# Fitting a minibinder to a bacterial FeS cluster biogenesis domain

A methionine stands out at this site, presenting its flexible, greasy side chain from a helical stretch, with a tyrosine next door. The target is a bacterial FeS cluster biogenesis domain-containing protein, and its partner is a 79-residue minibinder.

Target sequence: MNLFEITDEAKNQIEKLLKKNPGKYAVSLAVNGGGCAGFKYEWGFADTKESIAGGDHIEDWQTGRFVVDEVSMMYIAGTKIDFVEETFGSQFEISNPNSKASCGCGESFGV

Starting binder: SRRRRLRKKIVAFARLLREKYPALMPDNAVGYFENYEDDEENFPFEDARYVFRLVMKHVGGDDEVRAAFDDVMKDLEAQ

Co-folded model of the target and the binder:
Amino acid sequence: MNLFEITDEAKNQIEKLLKKNPGKYAVSLAVNGGGCAGFKYEWGFADTKESIAGGDHIEDWQTGRFVVDEVSMMYIAGTKIDFVEETFGSQFEISNPNSKASCGCGESFGV
Amino acid sequence: SRRRRLRKKIVAFARLLREKYPALMPDNAVGYFENYEDDEENFPFEDARYVFRLVMKHVGGDDEVRAAFDDVMKDLEAQ
């Protein structure tokens, strides 16, 4: 399945977040109401394996775990999930090559 | 060709889902399949199977959408 891309930079940051938060099982991504398009991507953690719904998508590369809410998979279809470091700070970036806009999300999460 | 008709059928069904259930089939997901419509070599048939099954888990009581889903999935499974 090639529905979305997650870069090595994003995977590295997920690993860092989990090392900083050893009580958390995975970094999570979900879509919630709000934002400029009527929805927004929200980053967080799944506290336990049991908190992950059976339909949610799990990426597990042994040193990191990333979970996407089942319905949220539709909002990342065809996107690239990256982690970008800039002069003013660092953030996860969700870019969509099927549109001309990308969404920078979760700067407070990336600290 | 049969595969070309299938790619067009997939895009058409994605557009139907966006029209009736925009919260489940947003523009970026439709755009993903639209961008591949004319790409015979790299069309993401497996992603279409995944996406449509996922959306149909949340669609209830819609005979038109169910019939279109059954039709496209018959051809997808023949791939």

That methionine is the target's Met74. At the start, binder helix 3 lies against it and against the target's Met1, Leu3 and Glu70. Binder helix 2 and the preceding loop reach the target's Tyr75, Ala77 and Asn98. All structures and binding outcomes here are computed, not measured. Each mutant is made from, and compared with, the best design so far, called the incumbent.

## L24F/E46I/L54Y

This mutant is a far poorer predicted binder than the starting design, with no reliable bound pose. Binder Leu24 in the loop and Glu46 in helix 3 only graze the target, whereas Leu54 rests against the target's Glu70 and Met74. A tyrosine may crowd that spot, but the three effects cannot be separated.

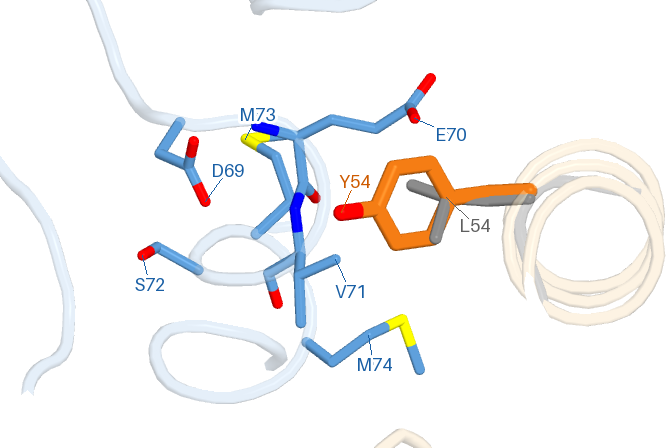
L54Y, overlaid on the earlier design's pose near target Glu70, Met73 and Met74, with the old side chain gray, the new one orange and target residues blue. Throughout, dashed lines are the polar contacts of just the one model drawn; a bond that most other predictions lack is treated as absent in the text.

## G31N

G31N is a better predicted binder and becomes the incumbent. The glycine, in binder helix 2, only brushes the target's Asn98, and the asparagine makes no consistent contact at this stage, so contacts do not explain the gain. Replacing a flexible glycine may steady the helix.

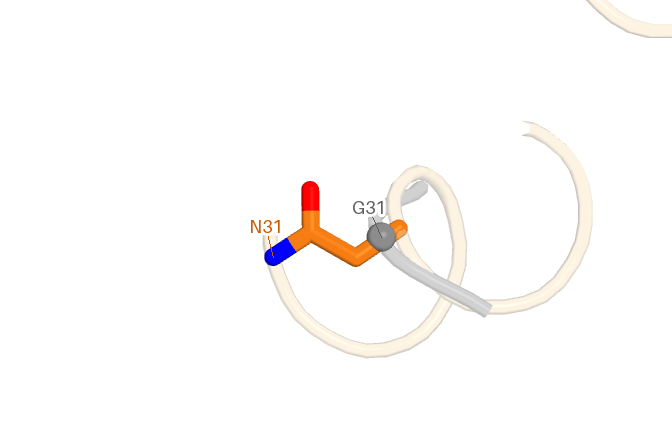
G31N, with no target residue close enough to be drawn.

## V51Y

The tyrosine mutant is a better predicted binder and is carried forward. Val51, in binder helix 3, touches the target's Leu3 and Met74. Tyrosine keeps both contacts, reaches Ala77 and hydrogen-bonds to the Met74 backbone, so it plausibly fills space that valine leaves empty.

The neighbourhood adjusts too. Binder Met25, Pro26 and Asn28 give up contacts with Met74, while Pro26 gains the target's Phe39, and Asn28 gains its Thr79 and Asn96.

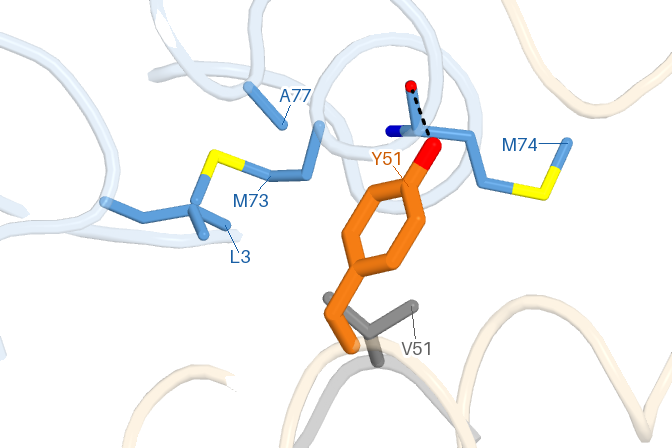
V51Y beside target Leu3, Met73, Met74 and Ala77.

## Y50K

Lysine here makes a much poorer predicted binder, with no dependable pose. Tyr50, in binder helix 3, lies against the target's Met1, Leu3 and Met73. Those side chains are all nonpolar, so a charged amine is probably a bad substitute for a broad ring.

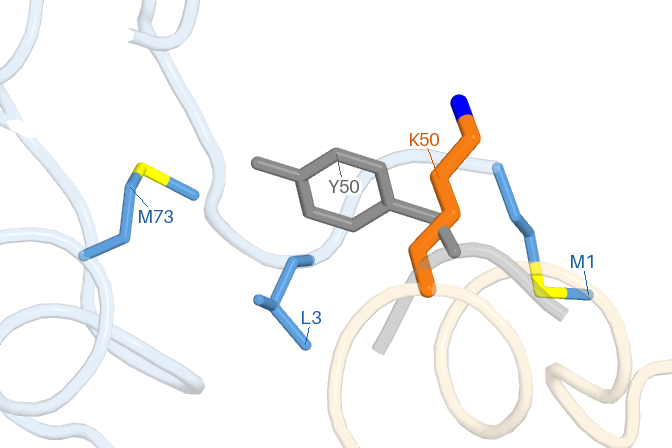
Y50K beside target Met1, Leu3 and Met73.

## Y51W

Y51W is a far poorer predicted binder and cannot be placed with confidence. Binder Tyr51 fits among the target's Leu3, Met74 and Ala77, and tryptophan's fused rings may be too wide for that space.

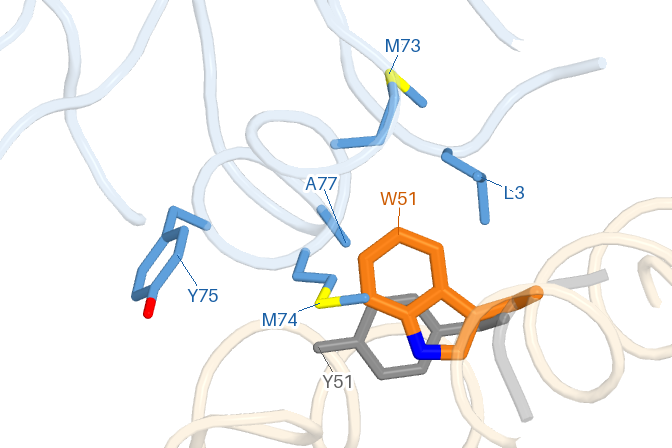
Y51W among target Leu3, Met73, Met74, Tyr75 and Ala77.

## Y32L/N35K/L54W

Together these give a much poorer predicted binder, without a trustworthy pose. In the incumbent's helix 2, Tyr32 hydrogen-bonds to the backbone of target Asn2 and touches Leu3 and Gly78, while Asn35 hydrogen-bonds to target Asn98. Binder Leu54 sits against the target's Glu70, Met73 and Met74. The lost hydroxyl, the added charge or the extra bulk could each be responsible.

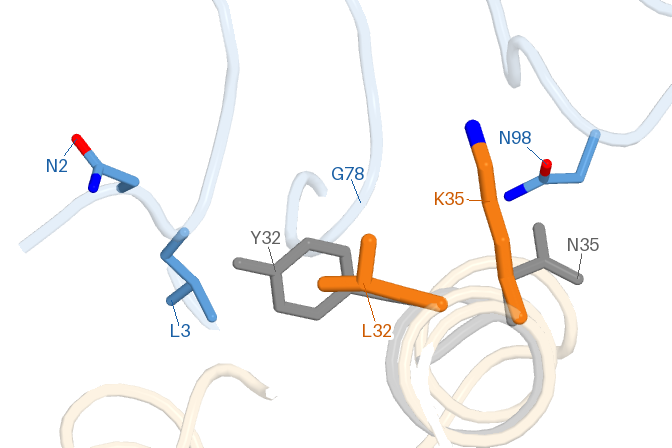
Y32L/N35K, overlaid on the earlier design's pose, with target Asn2, Leu3, Gly78 and Asn98.

## A23M/Y32Q/L54V

This triple is also a far poorer predicted binder, and its placement is uncertain. Binder Ala23, in the loop, bonds to target Tyr75 through its backbone, which methionine could in principle still do. Y32Q removes the ring lying on target Leu3 and Gly78, and L54V shortens the reach toward Met74. Lost packing is a reasonable guess, though no mutation is isolated.

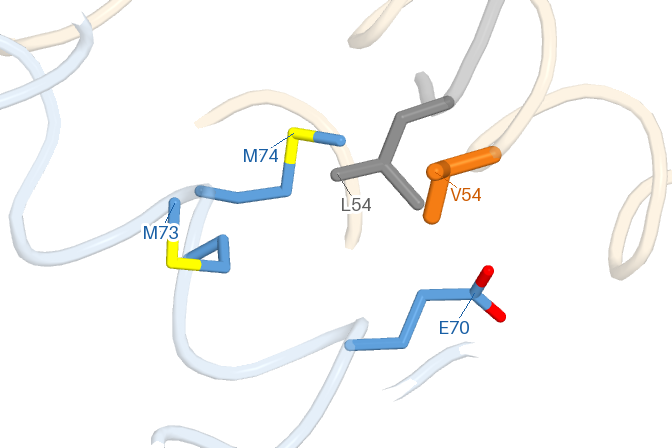
L54V beside target Glu70, Met73 and Met74.

## A29Y/Y50F/H58L

The result is a much poorer predicted binder that finds no convincing pose. Binder Ala29, in helix 2, shares a backbone-to-backbone hydrogen bond with target Ala77, and so close an approach may leave no room for tyrosine. However, the binder also loses the Tyr50 hydroxyl and the His58 ring that touches target Met74, so the cause stays open.

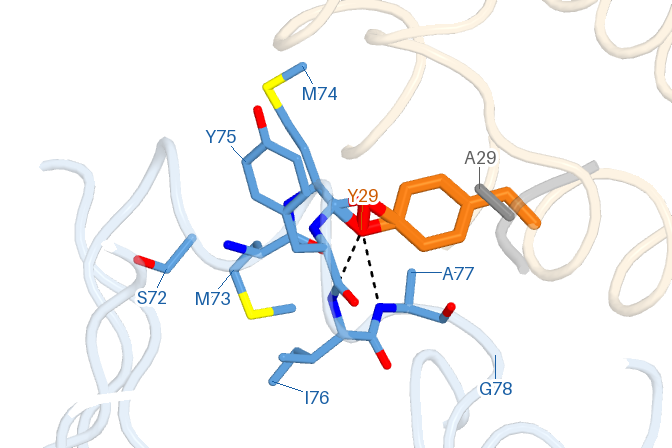
A29Y beside the target stretch from Ser72 to Gly78.

## N35A

Alanine gives a better predicted binder, and N35A joins G31N/V51Y in the incumbent. Binder residue 35 loses its hydrogen bond to target Asn98 but still rests against it, and binder Tyr32 loses contact with target Leu3. These losses do not explain the gain. Alanine favors helices, which may be worth more than a hydrogen bond that competes with water.

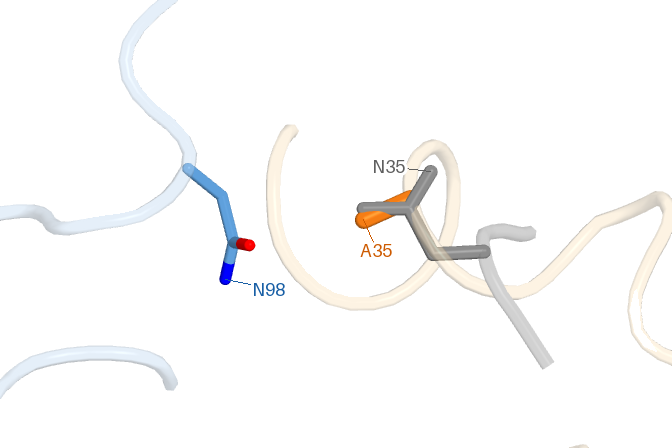
N35A beside target Asn98.

## L54F

L54F is a far poorer predicted binder, with no reliable pose. Here the binder's Leu54 is replaced alone, and the result suggests that its seat on target Glu70, Met73 and Met74 suits a branched aliphatic chain better than a rigid ring. That agrees with the earlier mutants carrying tyrosine or tryptophan there.

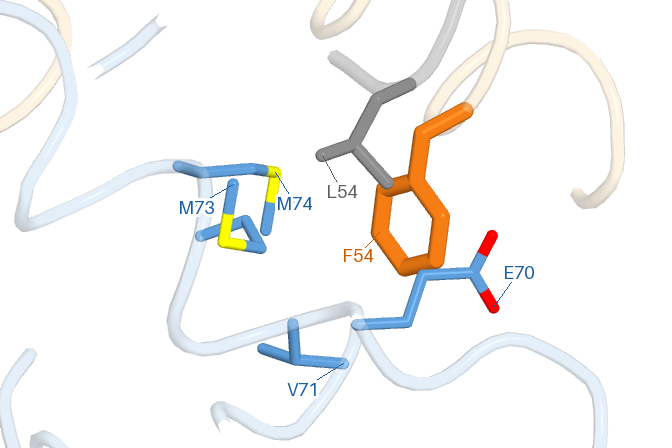
L54F beside target Glu70, Val71, Met73 and Met74.

## D27N

Predicted binding is essentially unchanged, so the incumbent stays. Aspartate and asparagine at this helix 2 position both merely skim target Asn96, and the charge seems to matter little.

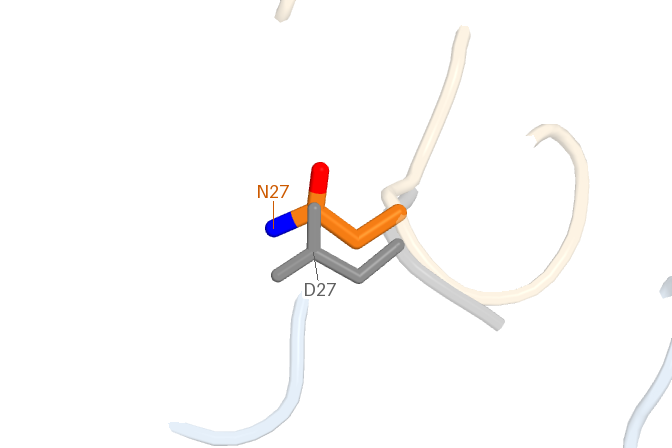
D27N, with no target residue near enough to appear.

## L16F/L24R/V55F

This mutant is a better predicted binder, and all three mutations are kept. Binder residue 16, in helix 1, has no consistent target contact before or after. In the loop, Arg24 turns a glancing contact into a hydrogen bond with target Tyr75, while binder Ala23 loses its own bond to that residue. Phe55, in helix 3, lies on target Met74 as valine does, but offers more surface.

Farther along the binder, Val59 now reaches Met74, and His58 hydrogen-bonds to target Glu70 and touches Val71. Fuller enclosure of the methionine may help, but no single mutation can take the credit.

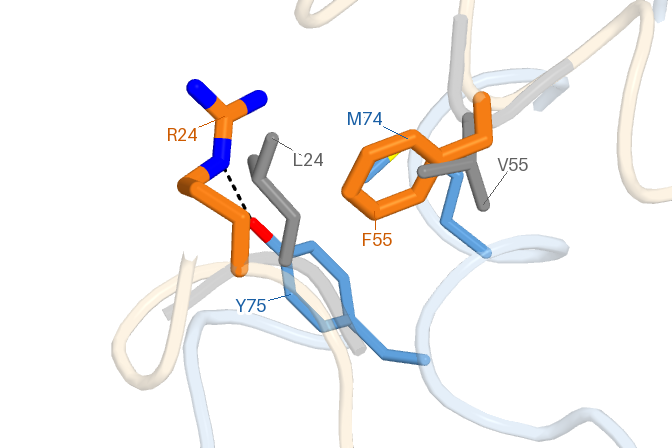
L24R/V55F beside target Met74 and Tyr75.

## R24K

The lysine mutant is about as good a predicted binder as the incumbent, which keeps Arg24. Lysine loses the hydrogen bond to target Tyr75 and only grazes it and Met74, so that bond appears dispensable.

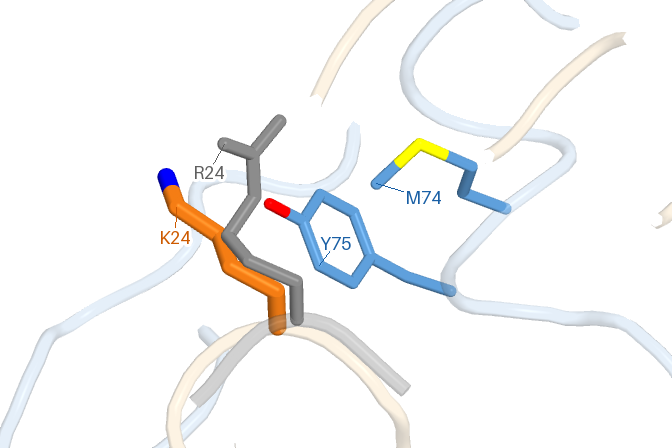
R24K beside target Met74 and Tyr75.

## R24L/A35V/Y50L

This combination is a poorer predicted binder. Binder Leu24 cannot make arginine's bond to target Tyr75, while Val35 still touches target Asn98. Binder Leu50 hardly reaches target Met1, where tyrosine covers both Met1 and Leu3, and binder Tyr32 loses its bond to the target's Asn2 backbone. A looser hold on the target's N-terminus is a likely contributor, although the mutations are not separated.

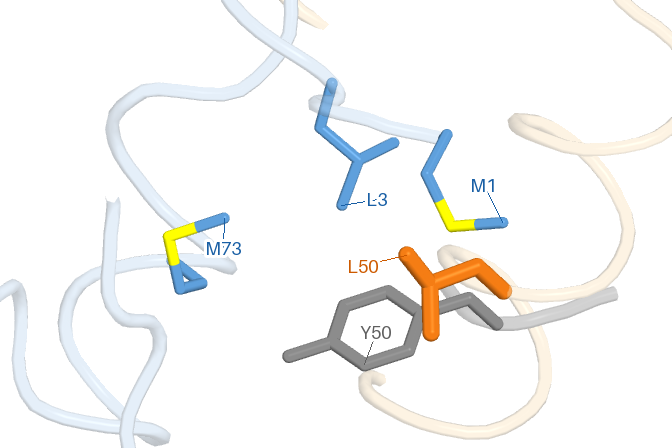
Y50L beside target Met1, Leu3 and Met73.

## Y51F

Phenylalanine gives a comparable predicted binder, and Tyr51 stays. The ring still lies on target Met74 and Ala77, but the Leu3 contact and the hydrogen bond to the Met74 backbone are gone. The earlier gain from V51Y therefore probably owes more to the ring than to the hydroxyl.

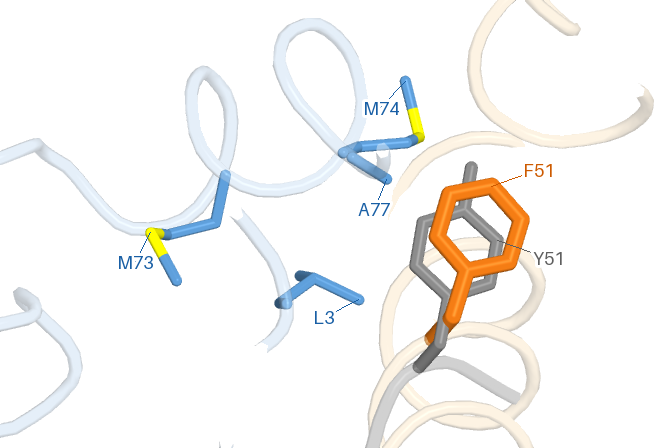
Y51F among target Leu3, Met73, Met74 and Ala77.

## Y51W, revisited

On the current incumbent, Y51W is again a far poorer predicted binder. This time there is a pose to inspect: tryptophan keeps the packing and backbone hydrogen bond with target Met74 but loses Leu3 and Ala77. Binder Arg24, Ala29 and Asn31 also lose their hydrogen bonds to target Tyr75, Ala77 and Asn96, respectively. The larger ring seems to wedge the neighbouring interface apart.

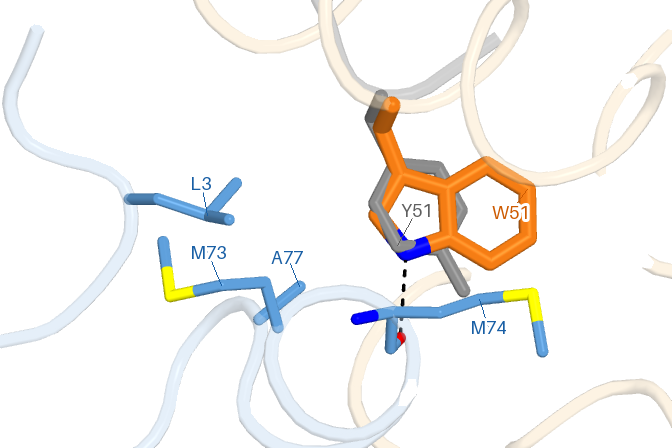
Y51W among target Leu3, Met73, Met74 and Ala77.

## Y51N

With asparagine, the design is a much poorer predicted binder and has no credible pose. A short polar amide probably cannot replace the binder's ring among the nonpolar side chains of target Leu3, Met74 and Ala77.

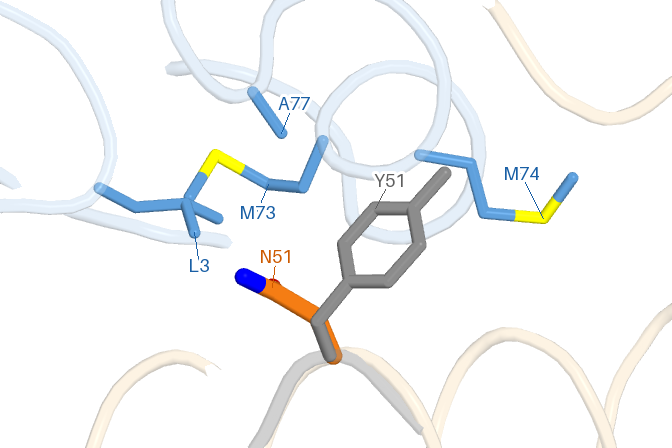
Y51N, overlaid on the earlier design's pose, with target Leu3, Met73, Met74 and Ala77.

## What this target wants from a binder

The best design carries L16F/L24R/G31N/N35A/V51Y/V55F. It is a far better predicted binder than the start, and its interface is modelled with confidence.

Final binder: SRRRRLRKKIVAFARFLREKYPARMPDNAVNYFEAYEDDEENFPFEDARYYFRLFMKHVGGDDEVRAAFDDVMKDLEAQ

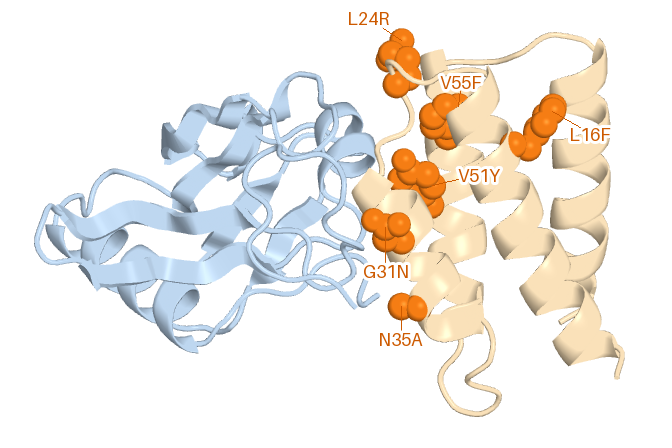
The whole final complex, with the target pale blue, the binder pale orange and side chains that differ from the start shown as orange spheres.

The predictions favor a nonpolar cradle for target Met74, built from binder positions 51, 54, 55 and 59. Position 51 does best with a single aromatic ring, either tyrosine or phenylalanine, and position 54 with leucine. Phenylalanine is accommodated at 55, though it is tested only alongside other mutations. Binder Tyr50 covers the target's Met1 and Leu3.

Polar contacts surround this core. Binder Asn28 and Ala29 hydrogen-bond to the target backbone around Ala77, and binder Tyr32 and Asp47 do so at Asn2. Binder Lys57 and His58 engage target Glu70, and binder Glu34 pairs with target Lys100. None of these binder residues is mutated alone, so their individual worth is unknown. In helix 2, the predictions prefer asparagine to glycine at 31 and alanine to asparagine at 35, while conservative swaps at 27 and at loop position 24 change little.

The predictions argue against tryptophan or a small polar residue at 51, an aromatic ring at 54, and lysine at 50. At this site they appear to reward nonpolar side chains of well-matched size more than additional side-chain hydrogen bonds.